Side-chain replacements in a nanobody against a TonB C-terminal domain-containing protein

The target is a TonB C-terminal domain-containing protein from a marine metagenome.

Target sequence: MLNVRKFSIIKTSLFFLVFIPSLIKPQQRSFKDDKGIYLACEKMPEIKGGLKTIASMIKYPPKAKKEKVQGMVYVQFIVDEKGKVSSEKVIRSLGAGCDEEALRVVSGLKIKPGYDKGVPVKVKMTLPFRFKL

Starting nanobody, numbered sequentially along the chain: QVQLVESGGGLVQAGGSLRLSCVVSGSISNIEVMGWYRQAPGKQRELVAAINKGGDTRYVDSVKGRFTISKDNAKKTVYLQMNSLKPEDTADYFCNLYSDSSPIGHVWGQGTQVTVSS

Predicted complex (target, then binder):
């Protein structure tokens, strides 16, 4: 069992090795996606007003209400260093206007940015939107 | 559909140990990251430990050497072994995962309370 973070060495023999291994730091990249956007960071983004703000913003689409469509819409998006939402994408659809409503709500959210090592960072988020009559 | 259920929290004296478990229920594949977060009253939720698909781990400085994250893929379970507990560790502890494939992105558990008395 090897702990990949254990370093406690005097540097004389490591000058030779530092040029190659130190250019690759897979631990930092392994908690980010392939575009360098955080998947887990020390303080994840927070919706101002909490999750109940989301519930209060949802307006049940008339078509979905008439047809009694119920279920979940999942929206993935990026929260940037200033808390701005971008790259909104429905990754699980429900239809009948629910997807469009979930996107509208996400675009209107006020979000506190995520932080890593005290620095604001871009974070990927996914939110479920429940449509229940 | 996918749910995370935490267990193992409770009241413990300072210096004691607890082991948190988080069971993933439902059909999910290709989990990229799992982790434990905590939130004390009046504070922002913060990372405690994370483990990726390849077994790499990350800890915040305040828990290094005392807490260990591990997983059991066959049981779809992630663990947090908490040793040498301090009153400052008192918080709600939440399990989280990220999957980059069907069906979802992030999933959070409902949390389990850890209270460390002096």

All structures and binding effects described here come from calculation, not from experiment.

The first candidate, Tyr98Phe/Ile104Leu in the binder's CDR3, leaves predicted binding unchanged. Phe98 still lies against target Leu39 and Lys124, but lacks the hydroxyl that bonded to Gln76. Leu104 leaves target Tyr74 and only grazes Ile91. Neither lost contact appears essential, and the starting design remains the parent, the best design so far, on which each candidate is built.

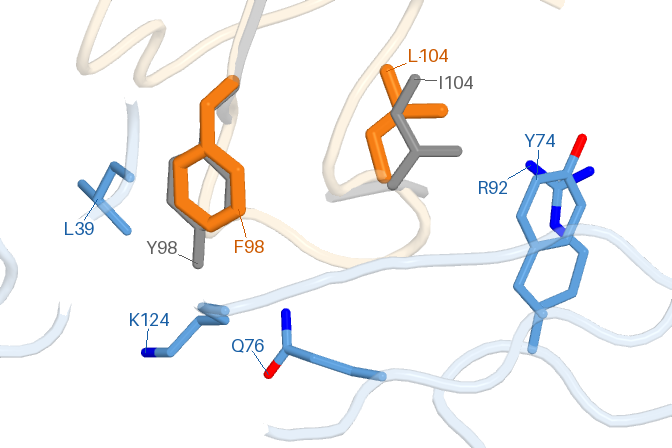
Tyr98Phe/Ile104Leu near target Leu39, Tyr74, Gln76 and Lys124, with old side chains gray, new ones orange and target residues blue. These views use one predicted model apiece and draw its polar contacts as dashes; the text goes by what most predictions agree on, which may be fewer bonds.

Tyr98Gly is predicted to bind worse. Without its ring, the position loses hold of target Leu39, Gln76 and Lys124, and new contacts from binder Asp100 to the latter two do not compensate. Since phenylalanine is tolerated, the ring probably matters more than the hydroxyl.

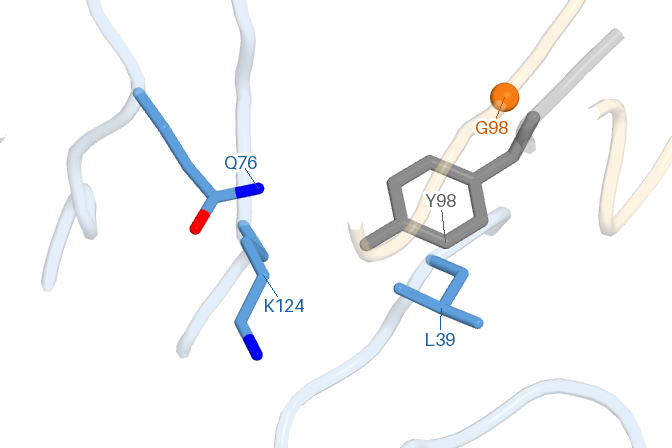
Tyr98Gly beside target Leu39, Gln76 and Lys124.

Val33Ile/Thr57Ile is predicted to be harmless, but brings no gain and is not kept. In CDR1, Ile33 meets target Phe31 and Leu39 just as valine does, while position 57 in CDR2 only brushes Phe31 with either side chain.

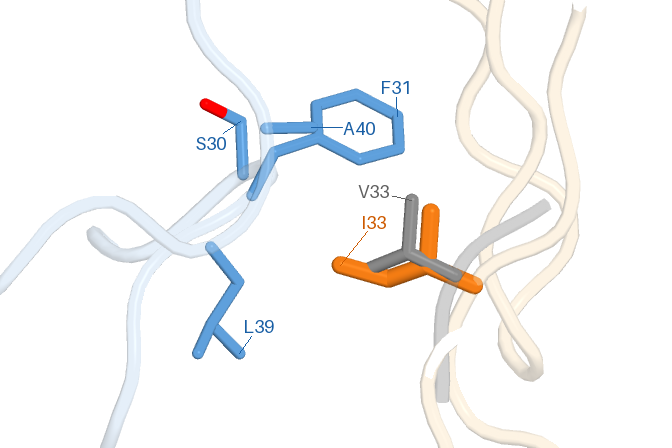
Val33Ile with target Phe31 and Leu39.

With Arg58Leu in CDR2, predicted affinity decreases. The arginine rests against target Phe31 and forms salt bridges with Glu42 and Asp116. Leucine keeps the Phe31 contact and reaches target Cys41, but cannot pair with the acids. The bridges seem to outweigh any repulsion between the arginine and nearby target Lys117.

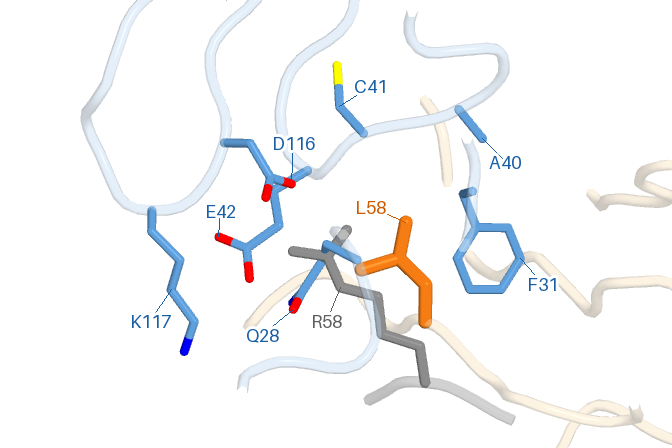
Arg58Leu among target Phe31, Cys41, Glu42, Asp116 and Lys117.

The CDR2 pair Asn52Tyr/Asp56Pro is strongly disfavored by the calculation. Tyr52 stays against target Phe31 but lacks asparagine's hydrogen bond to Ser30, and Pro56 meets target Gln27. Binder Val33 also loses Phe31. A bulky ring or a rigid proline might distort the fit of this loop, but their effects cannot be separated.

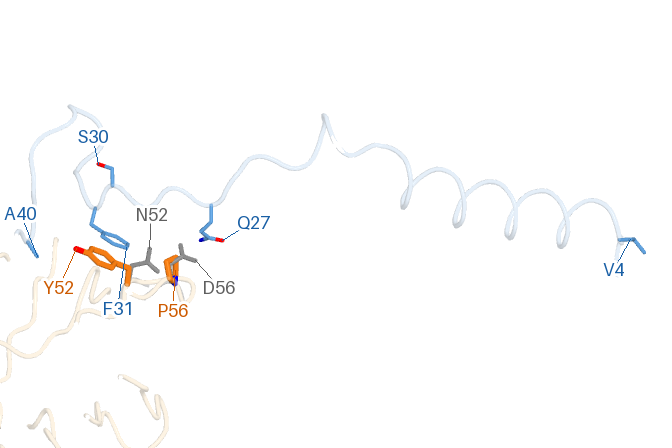
Asn52Tyr/Asp56Pro near target Gln27, Ser30 and Phe31.

Val33Trp/Asn52Ser reduces predicted binding. Tryptophan adds target Ala40 to the contacts with Phe31 and Leu39, whereas the short Ser52 gives up both the Ser30 hydrogen bond and the Phe31 contact. Either that loss or crowding by the large indole could be responsible.

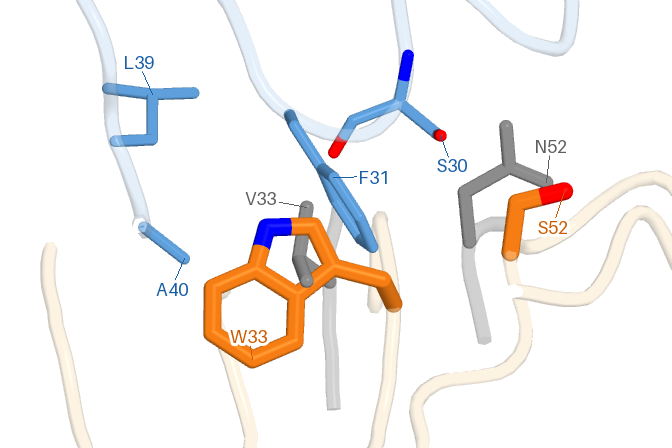
Val33Trp/Asn52Ser with target Ser30, Phe31, Leu39 and Ala40.

Tyr59Trp makes no appreciable difference to predicted affinity. Neither aromatic side chain engages the target steadily from this CDR2 position, and the parent stays as it is.

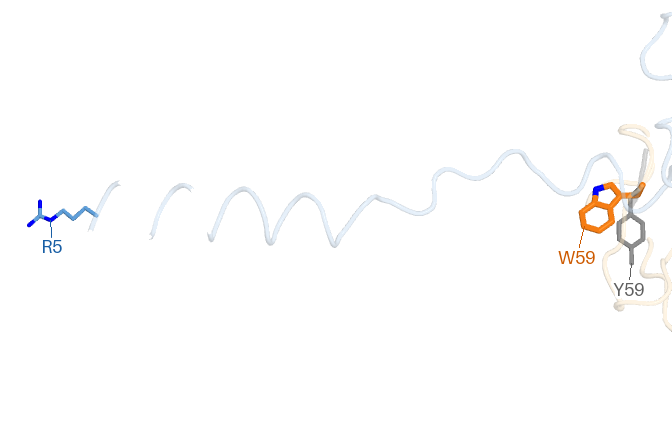
Tyr59Trp shown with target Arg5.

Arg58Phe/Ile104Tyr is predicted to bind far worse. Phe58 retains contact with target Phe31 but forfeits the salt bridges to Glu42 and Asp116, and position 104 trades target Tyr74 for Ile91. This fits the need for charge suggested by Arg58Leu, although Tyr104 may add to the penalty.

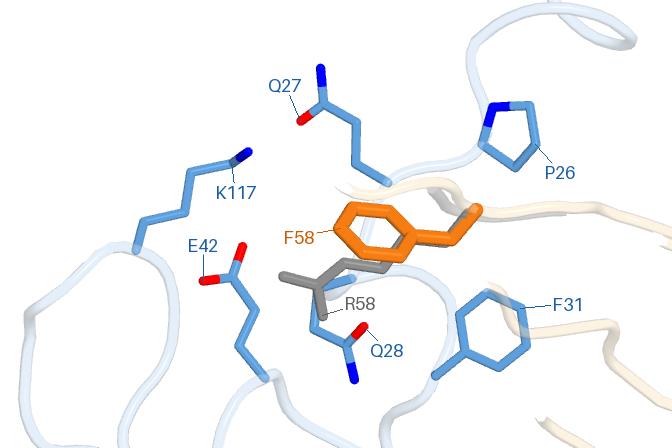
Arg58Phe near target Phe31, Glu42 and Lys117, with the old binder superimposed on the new pose.

For Thr57Asn/Tyr59Phe, predicted binding is unchanged, and neither replacement is retained. Position 57 still only skims target Phe31, and position 59 has no lasting partner. Both neighbors of binder Arg58 thus look more permissive than the arginine itself.

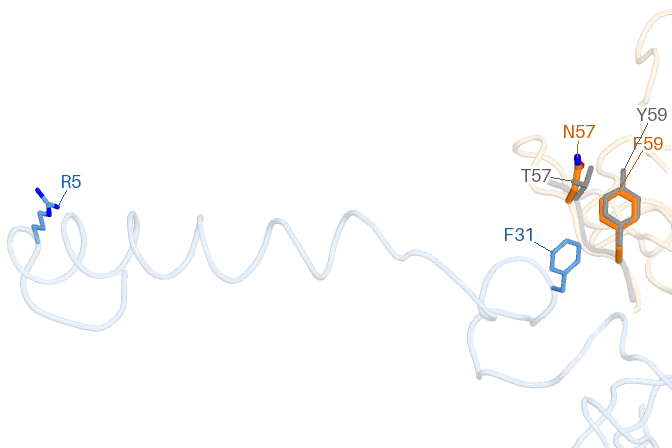
Thr57Asn/Tyr59Phe with target Arg5 and Phe31.

Gly105Asp in CDR3 is predicted to be harmful. A marginal contact with target Thr126 gives way to an equally marginal one with Tyr74, which does not explain the result. The loop may need glycine's small size or backbone freedom.

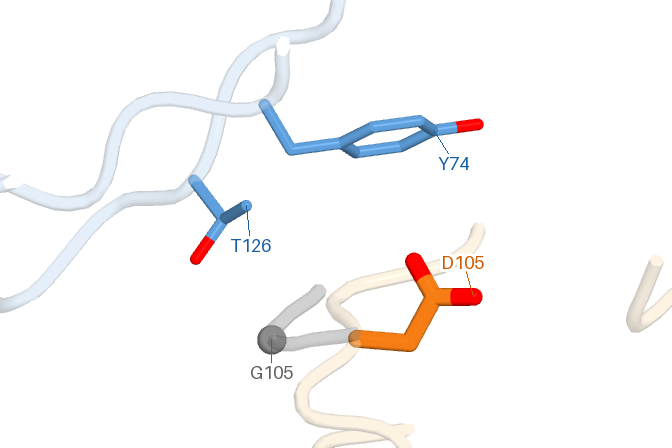
Gly105Asp near target Tyr74 and Thr126.

Val33Ile/Thr57Ser is predicted to bind about as well as the parent and is not carried forward. Ile33, one carbon larger than valine, reaches target Ala40 as well as Phe31 and Leu39, while Ser57 stays at the fringe of Phe31. Elsewhere, binder Tyr98 loses its contact with target Lys124.

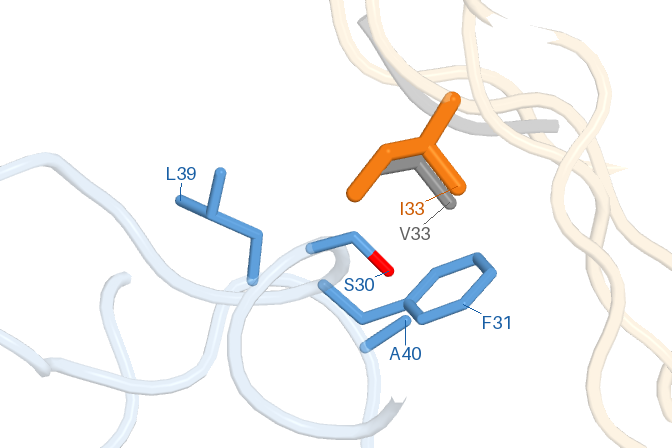
Val33Ile among target Phe31, Leu39 and Ala40.

Glu32Ile in CDR1 increases predicted affinity. The glutamate has no steady partner, whereas isoleucine settles against target Leu39. Binder His106 also gains hydrogen bonds to target Thr126. A branched hydrocarbon plausibly suits the nonpolar leucine better than a carboxylate does, and this candidate becomes the parent.

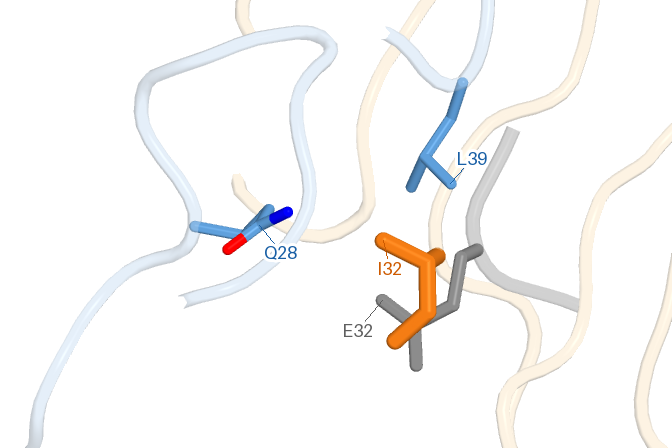
Glu32Ile beside target Gln28 and Leu39.

His106Ser in CDR3 is disfavored by the calculation. In the parent, the histidine side chain forms hydrogen bonds with the backbone of target Leu39 and with target Thr126. Serine preserves only a backbone hydrogen bond to Thr126. Although it is also polar, it is probably too short to link these two parts of the target.

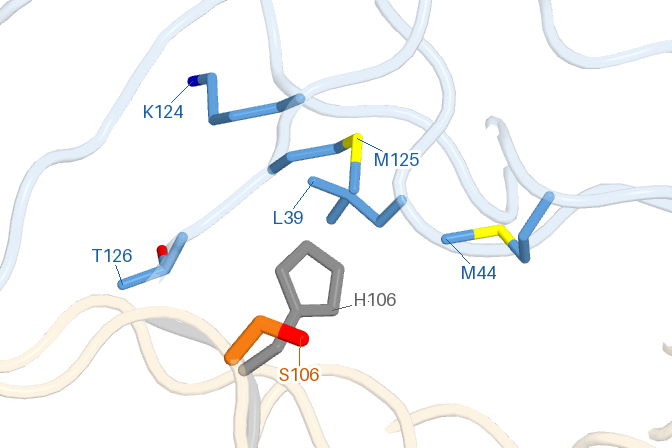
His106Ser with target Leu39, Met44 and Thr126.

Predicted binding is reduced by Ile51Ala/Asn52Asp in CDR2. Position 51 makes only glancing contact with target Phe31 before and after, and Asp52 keeps Phe31 while adding target Arg29. Farther away, binder His106 loses its hydrogen bonds to target Thr126. That loss may contribute, but the local contacts do not account for the result, and neither replacement can be singled out.

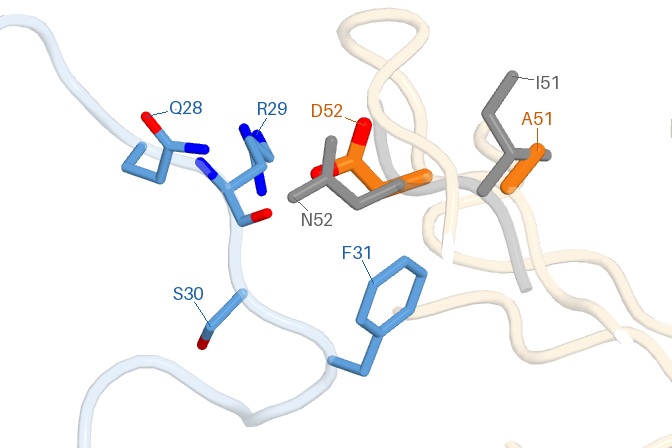
Ile51Ala/Asn52Asp near target Arg29, Ser30 and Phe31.

The candidate carrying Asp56His/Tyr98Trp is predicted to bind worse. Aspartate lies against target Arg29 in the parent, whereas His56 merely brushes target Phe31. Trp98 keeps target Leu39 and Lys124 but not the hydrogen bond to Gln76, and the bonds from binder His106 to target Thr126 again disappear. The cost could come from removing the acid, enlarging the ring, or both.

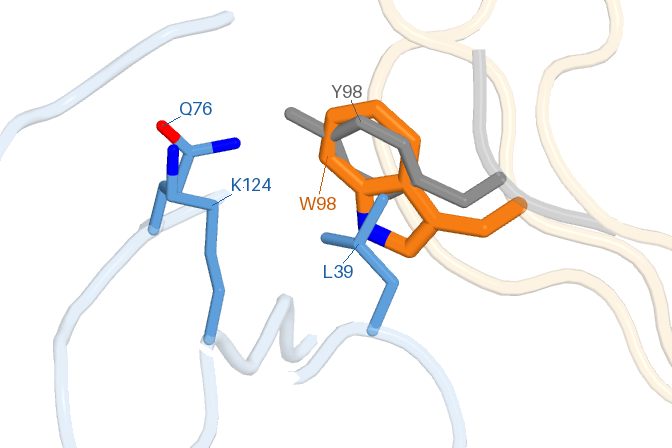
Tyr98Trp beside target Leu39, Gln76 and Lys124.

Val33Ile/Ile104Pro is favored by the calculation. Ile33 adds target Ala40 to its contacts with Phe31 and Leu39. Where Ile104 meets only target Ile91 in the parent, the compact proline ring nestles among Tyr74, Ile91 and Thr126. Binder Tyr37 gains a hydrogen bond to the backbone of target Cys41, while a few other contacts lapse, including the bond from binder Tyr98 to target Gln76. Because two earlier candidates containing Val33Ile show no predicted gain, the proline is the likelier contributor, though it is not tested alone. Both replacements join Ile32 in the new parent.

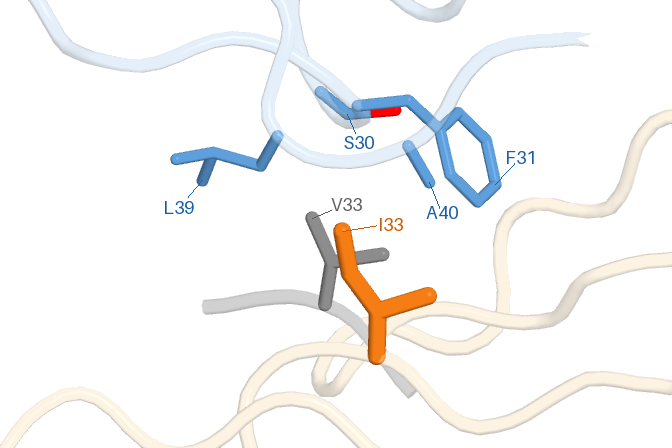
Val33Ile with target Ser30, Phe31, Leu39 and Ala40.

With Asn52Gly/Ser102Trp, predicted binding is improved. In CDR3, Ser102 hardly reaches target Arg92, but tryptophan lies against both Arg92 and Tyr74, and a broad indole generally pairs well with guanidinium groups and aromatic rings. Gly52 surrenders the hydrogen bonds to target Ser30 and most of the contact with Phe31, while binder Ile33 exchanges target Ala40 for Ser30. The tryptophan may outweigh a loss at position 52, or glycine may help by making room. The two are carried forward together in the parent.

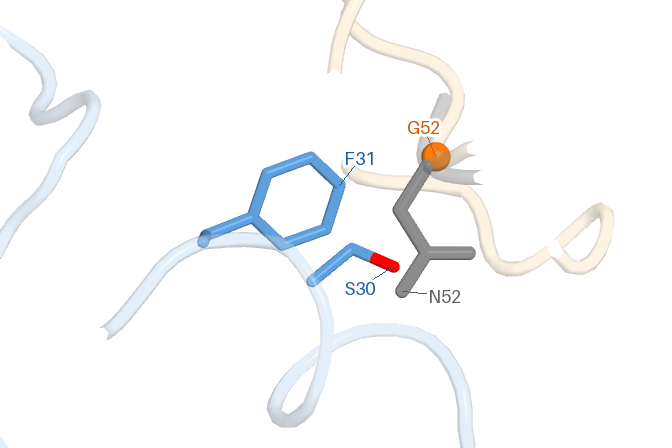
Asn52Gly beside target Ser30 and Phe31.

Tyr98Phe/Gly105His causes a large decrease in predicted affinity. Phe98 meets target Leu39 as tyrosine does, and His105 now presses against target Thr126. The neighboring CDR3 contacts rearrange: Trp102 loses target Tyr74, and Pro104 loses both Tyr74 and Thr126. New contacts from binder Trp102 and Pro103 do not make up for this. Given the earlier tolerance of Phe98 and the penalty for Asp105, a side chain at position 105 is the more probable cause, although this pair does not isolate it. The parent is kept.

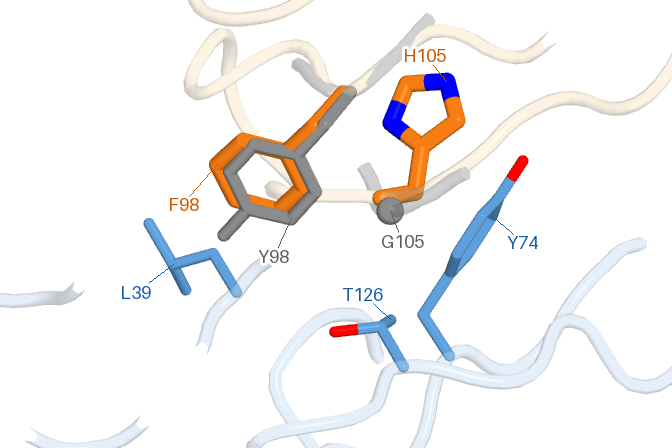
Tyr98Phe/Gly105His near target Leu39, Tyr74 and Thr126.

The best design overall is therefore Glu32Ile/Val33Ile/Asn52Gly/Ser102Trp/Ile104Pro. It is predicted to bind far better than the starting nanobody, and its interface is modelled with confidence.

Final sequence: QVQLVESGGGLVQAGGSLRLSCVVSGSISNIIIMGWYRQAPGKQRELVAAIGKGGDTRYVDSVKGRFTISKDNAKKTVYLQMNSLKPEDTADYFCNLYSDSWPPGHVWGQGTQVTVSS

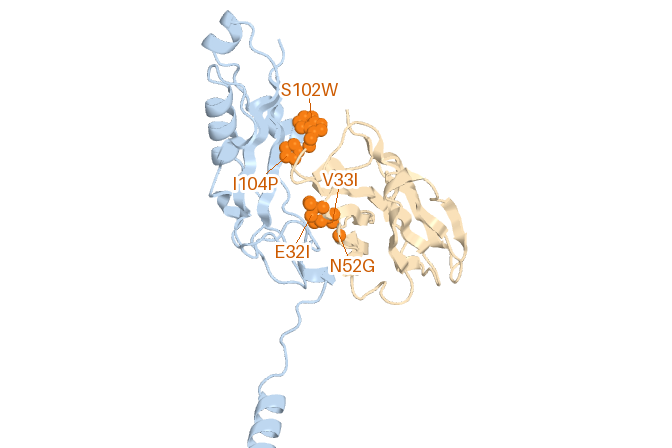
The whole final complex, with the target pale blue, the binder pale orange and the side chains that differ from the start as orange spheres.

Against this target, the predictions favor a binder that keeps its polar anchors and adds nonpolar contact around them. Position 58 calls for a long, positively charged side chain, arginine, to pair with target Glu42 and Asp116. Histidine suits position 106, where it reaches the backbone of target Leu39, and position 98 is best served by a ring of about tyrosine's size against the same leucine. In the final model, binder Asp56 bonds to target Ser30. The unaltered framework, notably Tyr37, Gln44 and Leu47, holds the target segment from Cys41 to Glu46.

The favored nonpolar additions lie in two places. In CDR1 they are medium-sized aliphatic side chains at positions 32 and 33, near target Phe31 and Leu39, although Ile32 is not among the steady contacts of the final model. In CDR3 they are tryptophan at 102 and proline at 104, which cover the target strand residues Tyr74, Ile91, Arg92 and Thr126; each is supported only as part of a pair, as is glycine at 52. Positions 57 and 59 tolerate the replacements tried but offer no predicted gain. The predictions argue against swapping Arg58 for a hydrophobic residue, removing the ring at 98, shortening His106 or giving Gly105 a side chain. Less certainly, since the evidence comes from pairs, they also disfavor tryptophan at 33 or 98, tyrosine at 52 or 104, and the loss of Asp56.